Interviewer: The target is an antibiotic biosynthesis monooxygenase from a Polyangiaceae bacterium, and the binder is a nanobody, numbered sequentially along its chain.

Target: MIEIQVVAKFAIKDGNLDEFKRVANEAMAIVREKEAGTLAYDWYFDDENTTCVVIQRYSSPAALLHHIRHVSGHLAELSKLASRSIEVYGIIPPELAEIIAPFGAKIFVPQLWLERQAV

Starting design: DVQLVESGGGSVQAGGSLRLSCAASGRSISTFFVAWFRQAPGKEREFVVAIIPKYDLPSYADSVKGRFTISVDNAKDTVYLQMNSLKPEDTAVYYCAAFDLDSTSVSGYEYWGLGTQVTVSS

Backbone model:
Amino acid sequence: MIEIQVVAKFAIKDGNLDEFKRVANEAMAIVREKEAGTLAYDWYFDDENTTCVVIQRYSSPAALLHHIRHVSGHLAELSKLASRSIEVYGIIPPELAEIIAPFGAKIFVPQLWLERQAV
Amino acid sequence: DVQLVESGGGSVQAGGSLRLSCAASGRSISTFFVAWFRQAPGKEREFVVAIIPKYDLPSYADSVKGRFTISVDNAKDTVYLQMNSLKPEDTAVYYCAAFDLDSTSVSGYEYWGLGTQVTVSS
């Protein structure tokens, strides 16, 4: 299993909430329609709607790459509307690492993990 | 067929400036994620800066923030890299690379220029 997890955090700039939500909904629609390999794409807002956290899980490095191709424009729009930080968890091939570098992604390599037997 | 041609490299004293160009042919530059990479002798290639030309949205490596500026001329299918306050550690071959947003490839950047040498002397 070579799943990739991604955590993106956005500090939404004043006045940008409605546009931020519009872009988020467009990205979600693409994921729902086109991305069988995106296993989680969960958007959380704090009570003030000033911080958004997106919890993501991809079945493989290829699934993450497909996601980037689909939503690179949406990611660009979001970065105009909010400051962001991105953390990527998993074993990332060098080719994918070069693609995610422009997003300022910090990569964390797995060391210890819990596995449970399937029922 | 897509080609990327870098130009503008050369020699400069520390503190000086250079402007690199990356001209695309074959397809509109707006269909790509465009990045500059650099490689010094005996070192691994490293990311410098990227831009999505369609959205004019840059991202910089920490080592060049505040000194380098990327810009796009979409009408000329050209990306520019203005390099100011150059340091000897900026000495490298600079490569322009394009990642095709419309591709289904699982590879990294599909198109690379041949590189342009930048030499910064103290």

How does it sit?

Designer: Every structure and outcome here is computed, not measured. The binder lies across a largely helical surface. Its CDR3 gathers around target Arg69: Phe99 rests against that arginine and target Leu65 and Ile99, Asp100, Ser103 and Ser105 hydrogen-bond to it through their backbones, and Glu110 forms a salt bridge with it.

Binder Phe33, Phe47, Ala50 and Ser59 surround target Pro102. Target Glu98 meets binder Phe37 and Tyr109 and pairs with Arg45, while CDR2's Tyr55 and Leu57 cover target Ala76. This is our first working design.

Interviewer: What does F99L/D100N do to the binder's affinity for the target?

Designer: It lowers predicted affinity, and the mutant has no reliable placement. Leucine offers less surface than the ring that spans target Leu65, Arg69 and Ile99, while asparagine removes a negative charge near that arginine. Either CDR3 substitution could be responsible.

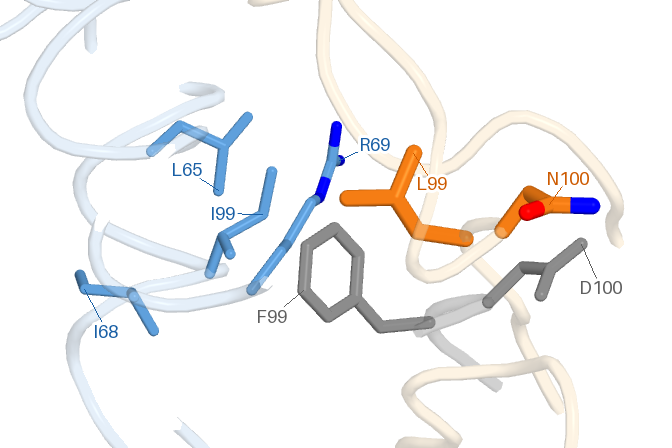
F99L/D100N near target Leu65, Arg69 and Ile99, with old side chains gray, new ones orange and target residues blue. Here and below, any dashes link polar atoms that lie close in one sampled model; the discussion ignores those that don't recur across predictions.

Interviewer: Characterise the binding outcome of V106L/G108P.

Designer: Predicted binding is severely impaired, and the pose becomes uncertain. In the working design, Val106 touches target Ala62, and Gly108 grazes target Glu95 and Ile99. Leucine adds bulk and proline restricts the backbone, so CDR3 may no longer fit, though I can't separate their effects.

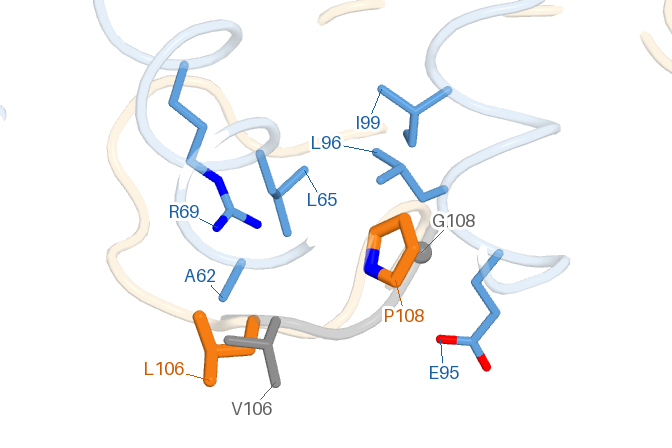
V106L/G108P with target Ala62, Leu65, Glu95 and Ile99.

Interviewer: I'm deciding whether to order S59D. Does it bind better or worse than the working design?

Designer: Worse, by prediction, with no dependable pose. Ser59 in CDR2 lies against target Pro102 and hydrogen-bonds to its backbone. Proline's backbone can only accept a hydrogen bond, and aspartate normally can't donate one, which probably explains the drop.

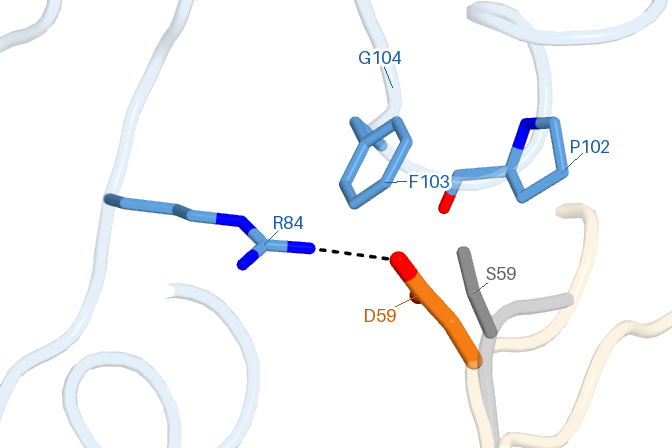
S59D beside target Pro102 and Phe103.

Interviewer: What does E110G do to affinity?

Designer: It lowers the computed affinity and leaves the placement unclear. Glycine can't maintain Glu110's salt bridge to target Arg69, and it may loosen CDR3. In this design, the glutamate appears to help.

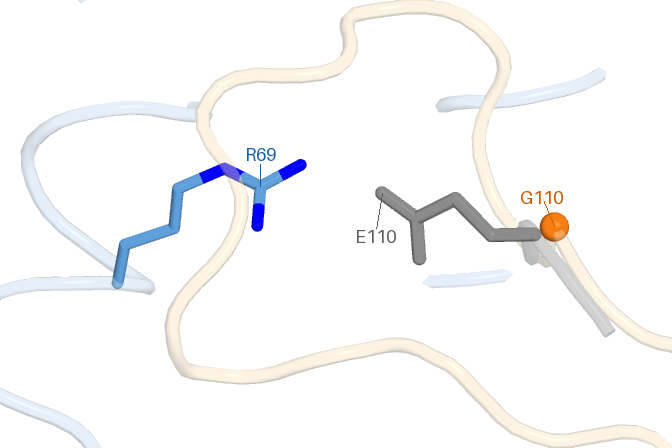
E110G and target Arg69.

Interviewer: How would you characterise Y55F?

Designer: Predicted binding is essentially unchanged. Phenylalanine still covers target Gly73 and Ala76 and keeps the backbone hydrogen bond to target Lys80. The hydroxyl seems dispensable, but with no gain, Tyr55 stays.

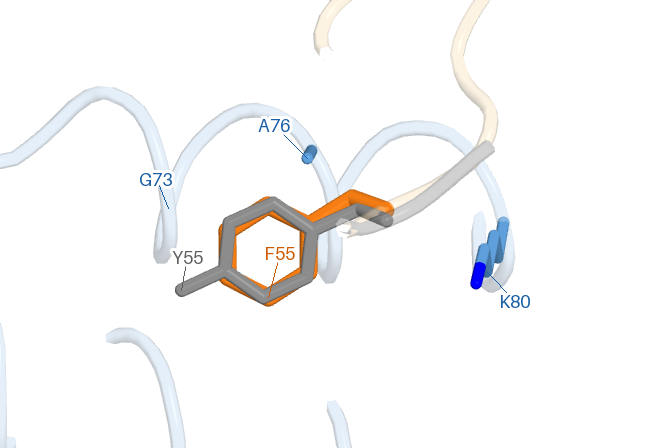
Y55F with target Gly73, Ala76 and Lys80.

Interviewer: Would L57N/G108S bind better or worse?

Designer: Worse; modelled binding drops, and the pose is unresolved. Asparagine replaces a leucine lying against target Ala76 and Lys80, while serine adds a side chain close to target Glu95 and Ile99. Lost nonpolar contact or a crowded CDR3 could each account for it.

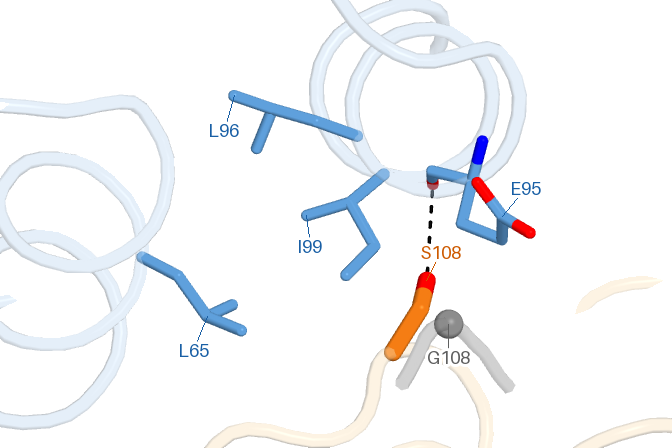
G108S near target Leu65, Glu95 and Ile99.

Interviewer: What does Y109F do to affinity?

Designer: It raises predicted affinity. This CDR3 ring contacts target Glu98 and Ile99 both before and after, so the contacts don't explain the gain. Possibly the hydroxyl is costly to bury there. Y109F joins the working design.

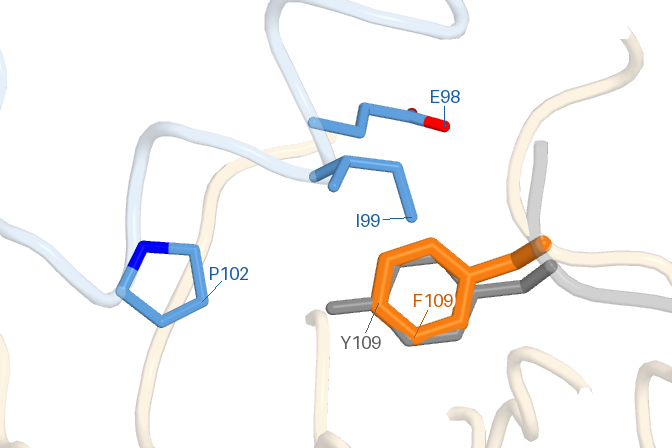
Y109F beside target Glu98, Ile99 and Pro102.

Interviewer: Characterise the outcome of Y55R/S59P.

Designer: Binding is predicted to be much weaker, with no trustworthy arrangement. Arginine replaces the ring over target Gly73 and Ala76, bringing positive charge near target Lys80. Proline removes the hydroxyl that bonds to target Pro102 and may distort the binder's strand. Both are plausible causes.

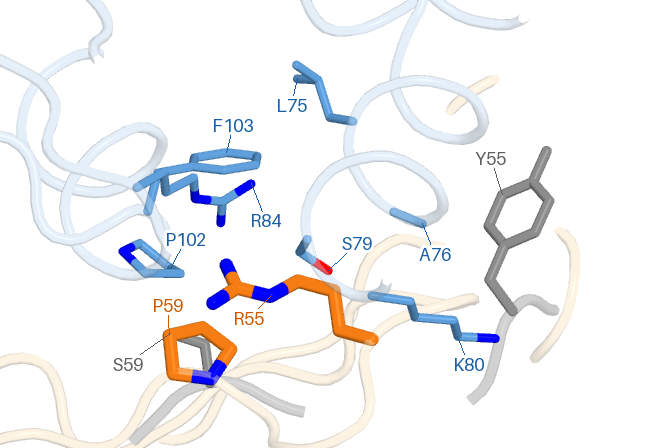
Y55R/S59P overlaid on the earlier pose, with target Ala76, Lys80 and Pro102.

Interviewer: Should I expect better or worse from G108N?

Designer: Far worse, according to the prediction, and the binder finds no clear position. Gly108 only skims target Glu95 and Ile99, yet replacing it alone is enough. I infer that the loop needs glycine's small size or its backbone freedom.

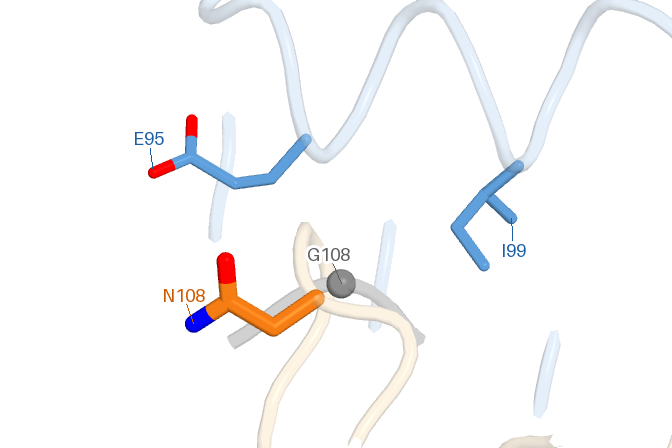
G108N overlaid on the earlier pose, with target Glu95 and Ile99.

Interviewer: What happens to affinity with F109I?

Designer: Computed affinity falls sharply, and the pose is in doubt. Isoleucine is hydrophobic too, but it is shorter and branches near the backbone. Since both tyrosine and phenylalanine sit against target Glu98 and Ile99, that surface seems to suit a flat ring.

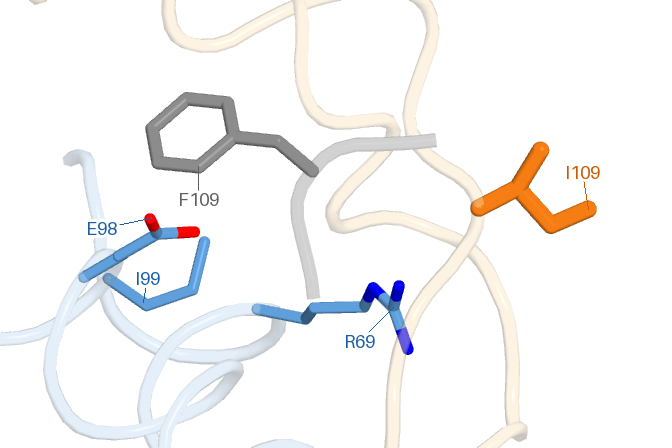
F109I overlaid on the earlier pose, with target Arg69, Glu98 and Ile99.

Interviewer: And the binding outcome of F33Y/F109I?

Designer: Severely impaired in the prediction, again without a settled pose. Tyrosine adds a hydroxyl to the CDR1 ring that meets target Pro102 and Phe103. But F109I already causes a large drop alone, so we learn little about F33Y.

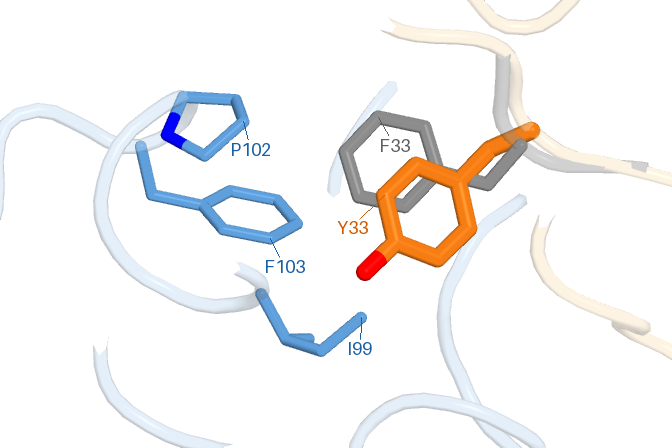
F33Y overlaid on the earlier pose, with target Ile99, Pro102 and Phe103.

Interviewer: Is L101W better or worse than the working design?

Designer: Worse; predicted binding drops. Binder Leu101 only brushes target Arg69 and Ser72, whereas tryptophan presses against both and reaches target Ile68. The added contact doesn't explain a loss, though the bulky ring might strain CDR3.

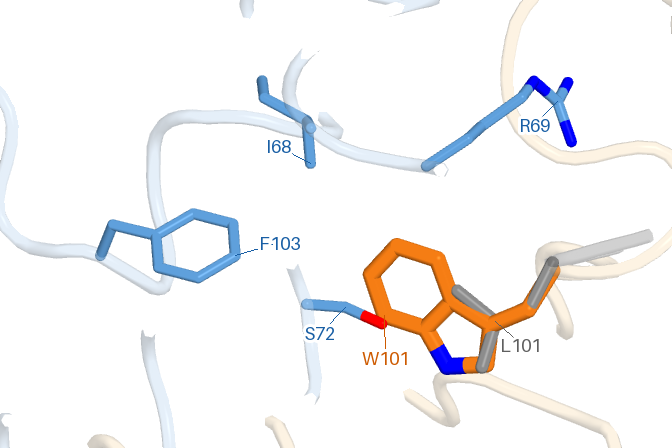
L101W with target Ile68, Arg69 and Ser72.

Interviewer: What does L57D/T104D do to affinity?

Designer: It raises modelled affinity. Asp57 retains leucine's contact with target Ala76 and adds a hydrogen bond to target Ser79. Asp104, like the threonine before it, sits at the fringe of target His66 and Arg69, and binder Ser59 loses its close packing with target Pro102.

The new bond may help, as may negative charge near the target's basic residues, but neither substitution is tested alone. Both enter the working design.

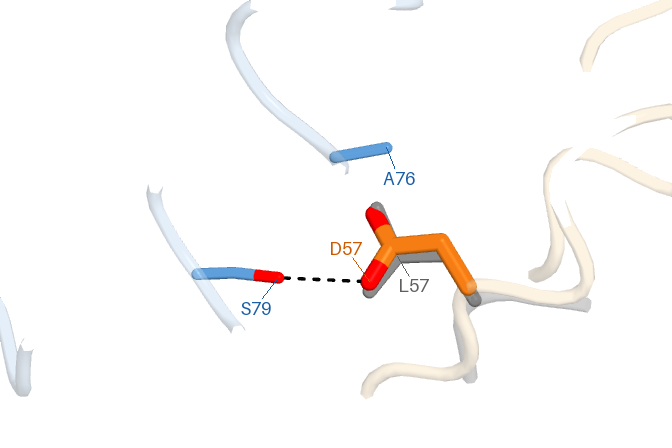
L57D with target Ala76 and Ser79.

Interviewer: Characterise G108V.

Designer: Predicted binding is greatly impaired, and the placement is unreliable. Gly108 now lies just within reach of target Arg69, Glu95 and Ile99. Nonpolar valine fares as poorly as polar asparagine, which suggests the difficulty is space or backbone shape.

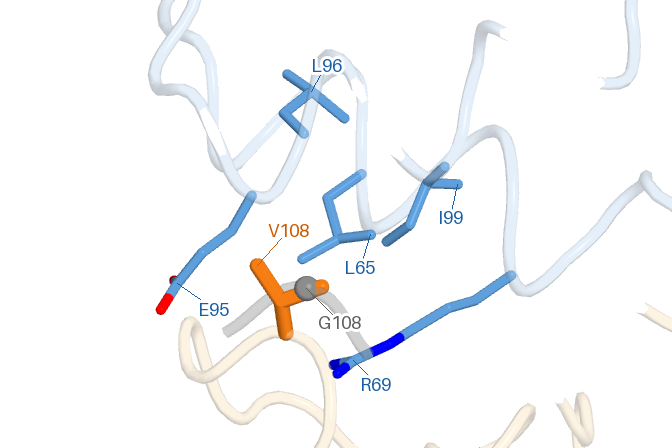
G108V among target Arg69, Glu95 and Ile99.

Interviewer: If I order F33M, should it bind better or worse?

Designer: Better; predicted binding improves. Phe33 touches target Pro102 and Phe103, while methionine keeps Pro102 and trades Phe103 for target Ile99. Its flexible, nonpolar chain may follow this surface more closely than a rigid ring. F33M is carried forward.

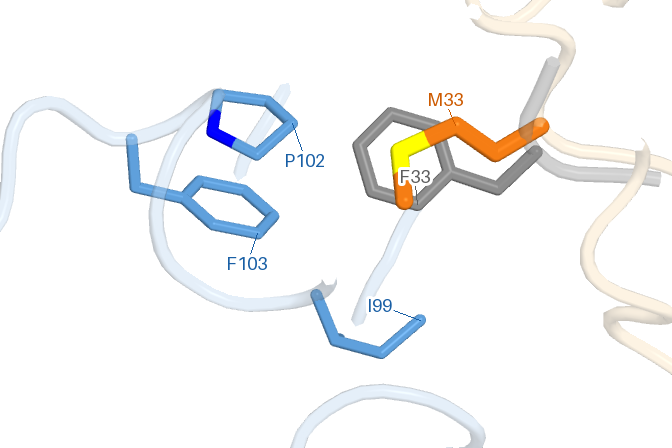
F33M with target Ile99, Pro102 and Phe103.

Interviewer: What does V106T do to affinity?

Designer: Nothing meaningful; computed affinity holds steady. Threonine has nearly valine's shape and rests on target Ala62 just as valine does, so some polarity seems tolerable. The working design keeps Val106.

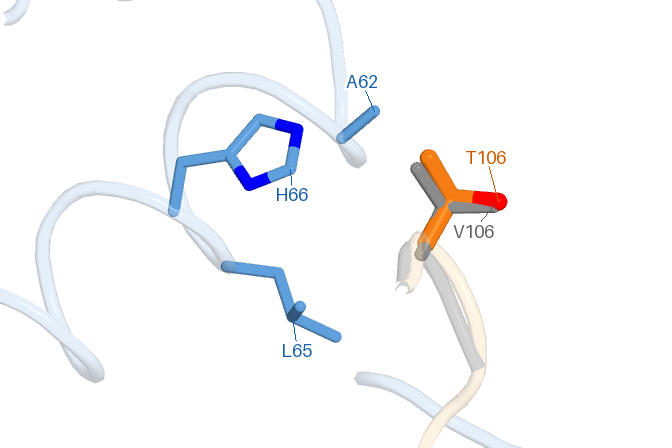
V106T near target Ala62, Leu65 and His66.

Interviewer: Characterise the outcome of I52L/E110G.

Designer: Predicted binding improves, and both substitutions are kept. In CDR2, Ile52 lightly touches target Ser72, and leucine also brushes target Ala76. Gly110 gives up the salt bridge to target Arg69 and has no stable contact.

Other contacts shift too. Binder Asp104 settles against target His66, Val106 leaves target Ala62 and takes over from Ser105 in making a backbone hydrogen bond to Arg69, and binder Trp112 loses contact with target Glu98. Perhaps CDR3 reseats in a way that compensates. E110G alone lowers predicted binding in the starting design, so I can't say whether it helps here or is merely tolerated.

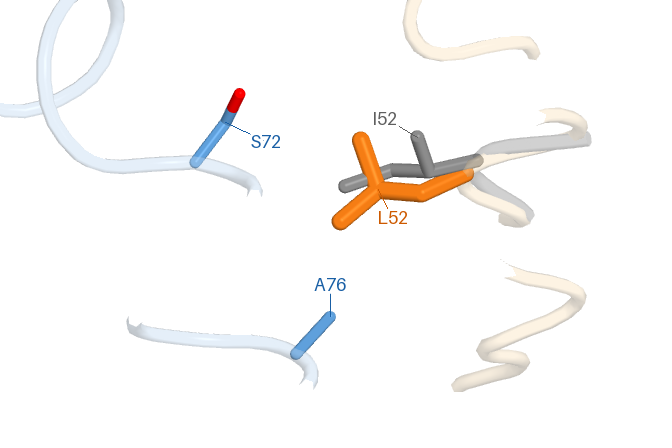
I52L beside target Ser72 and Ala76.

Interviewer: Which design comes out best overall?

Designer: That last mutant, which carries F33M/I52L/L57D/T104D/Y109F/E110G. It is predicted to bind far better than the starting design, and its modelled interface is well defined.

Final design: DVQLVESGGGSVQAGGSLRLSCAASGRSISTFMVAWFRQAPGKEREFVVAILPKYDDPSYADSVKGRFTISVDNAKDTVYLQMNSLKPEDTAVYYCAAFDLDSDSVSGFGYWGLGTQVTVSS

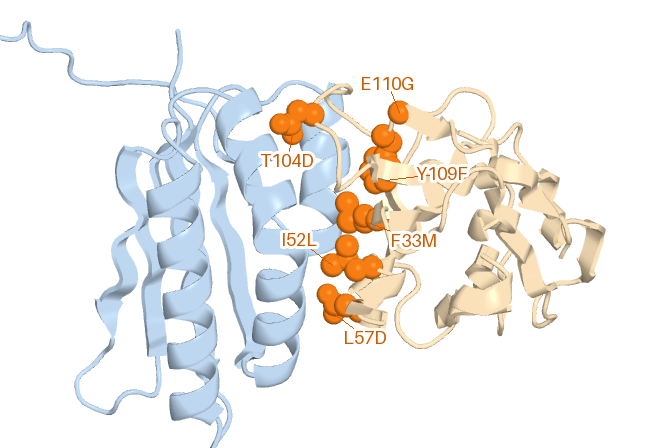
The final complex, with the target pale blue, the binder pale orange and side chains that differ from the start as orange spheres.

Interviewer: So what does this target want from a binder?

Designer: The predictions favor nonpolar cover over target Ile99 and Pro102, with methionine at binder position 33 and phenylalanine at 109. Binder Ser59 supplies a small hydrogen-bond donor to Pro102's backbone, with Phe47 and Ala50 alongside. Binder Phe37 and Arg45 stay on target Glu98 in the final model, though neither is varied.

Target Arg69 is held by binder Phe99 and the CDR3 backbone at Asp100, Ser103 and Val106, and the salt bridge from position 110 can go in the final context. Near target Ala76, either tyrosine or phenylalanine serves at binder position 55. Aspartates at 57 and 104 are favored as a pair, meeting target Ser79 and His66.

The predictions argue against replacing binder Gly108, and against isoleucine at 109, aspartate at 59 or tryptophan at 101. Against this surface, they suggest, a side chain's fit matters more than how much of the target it touches.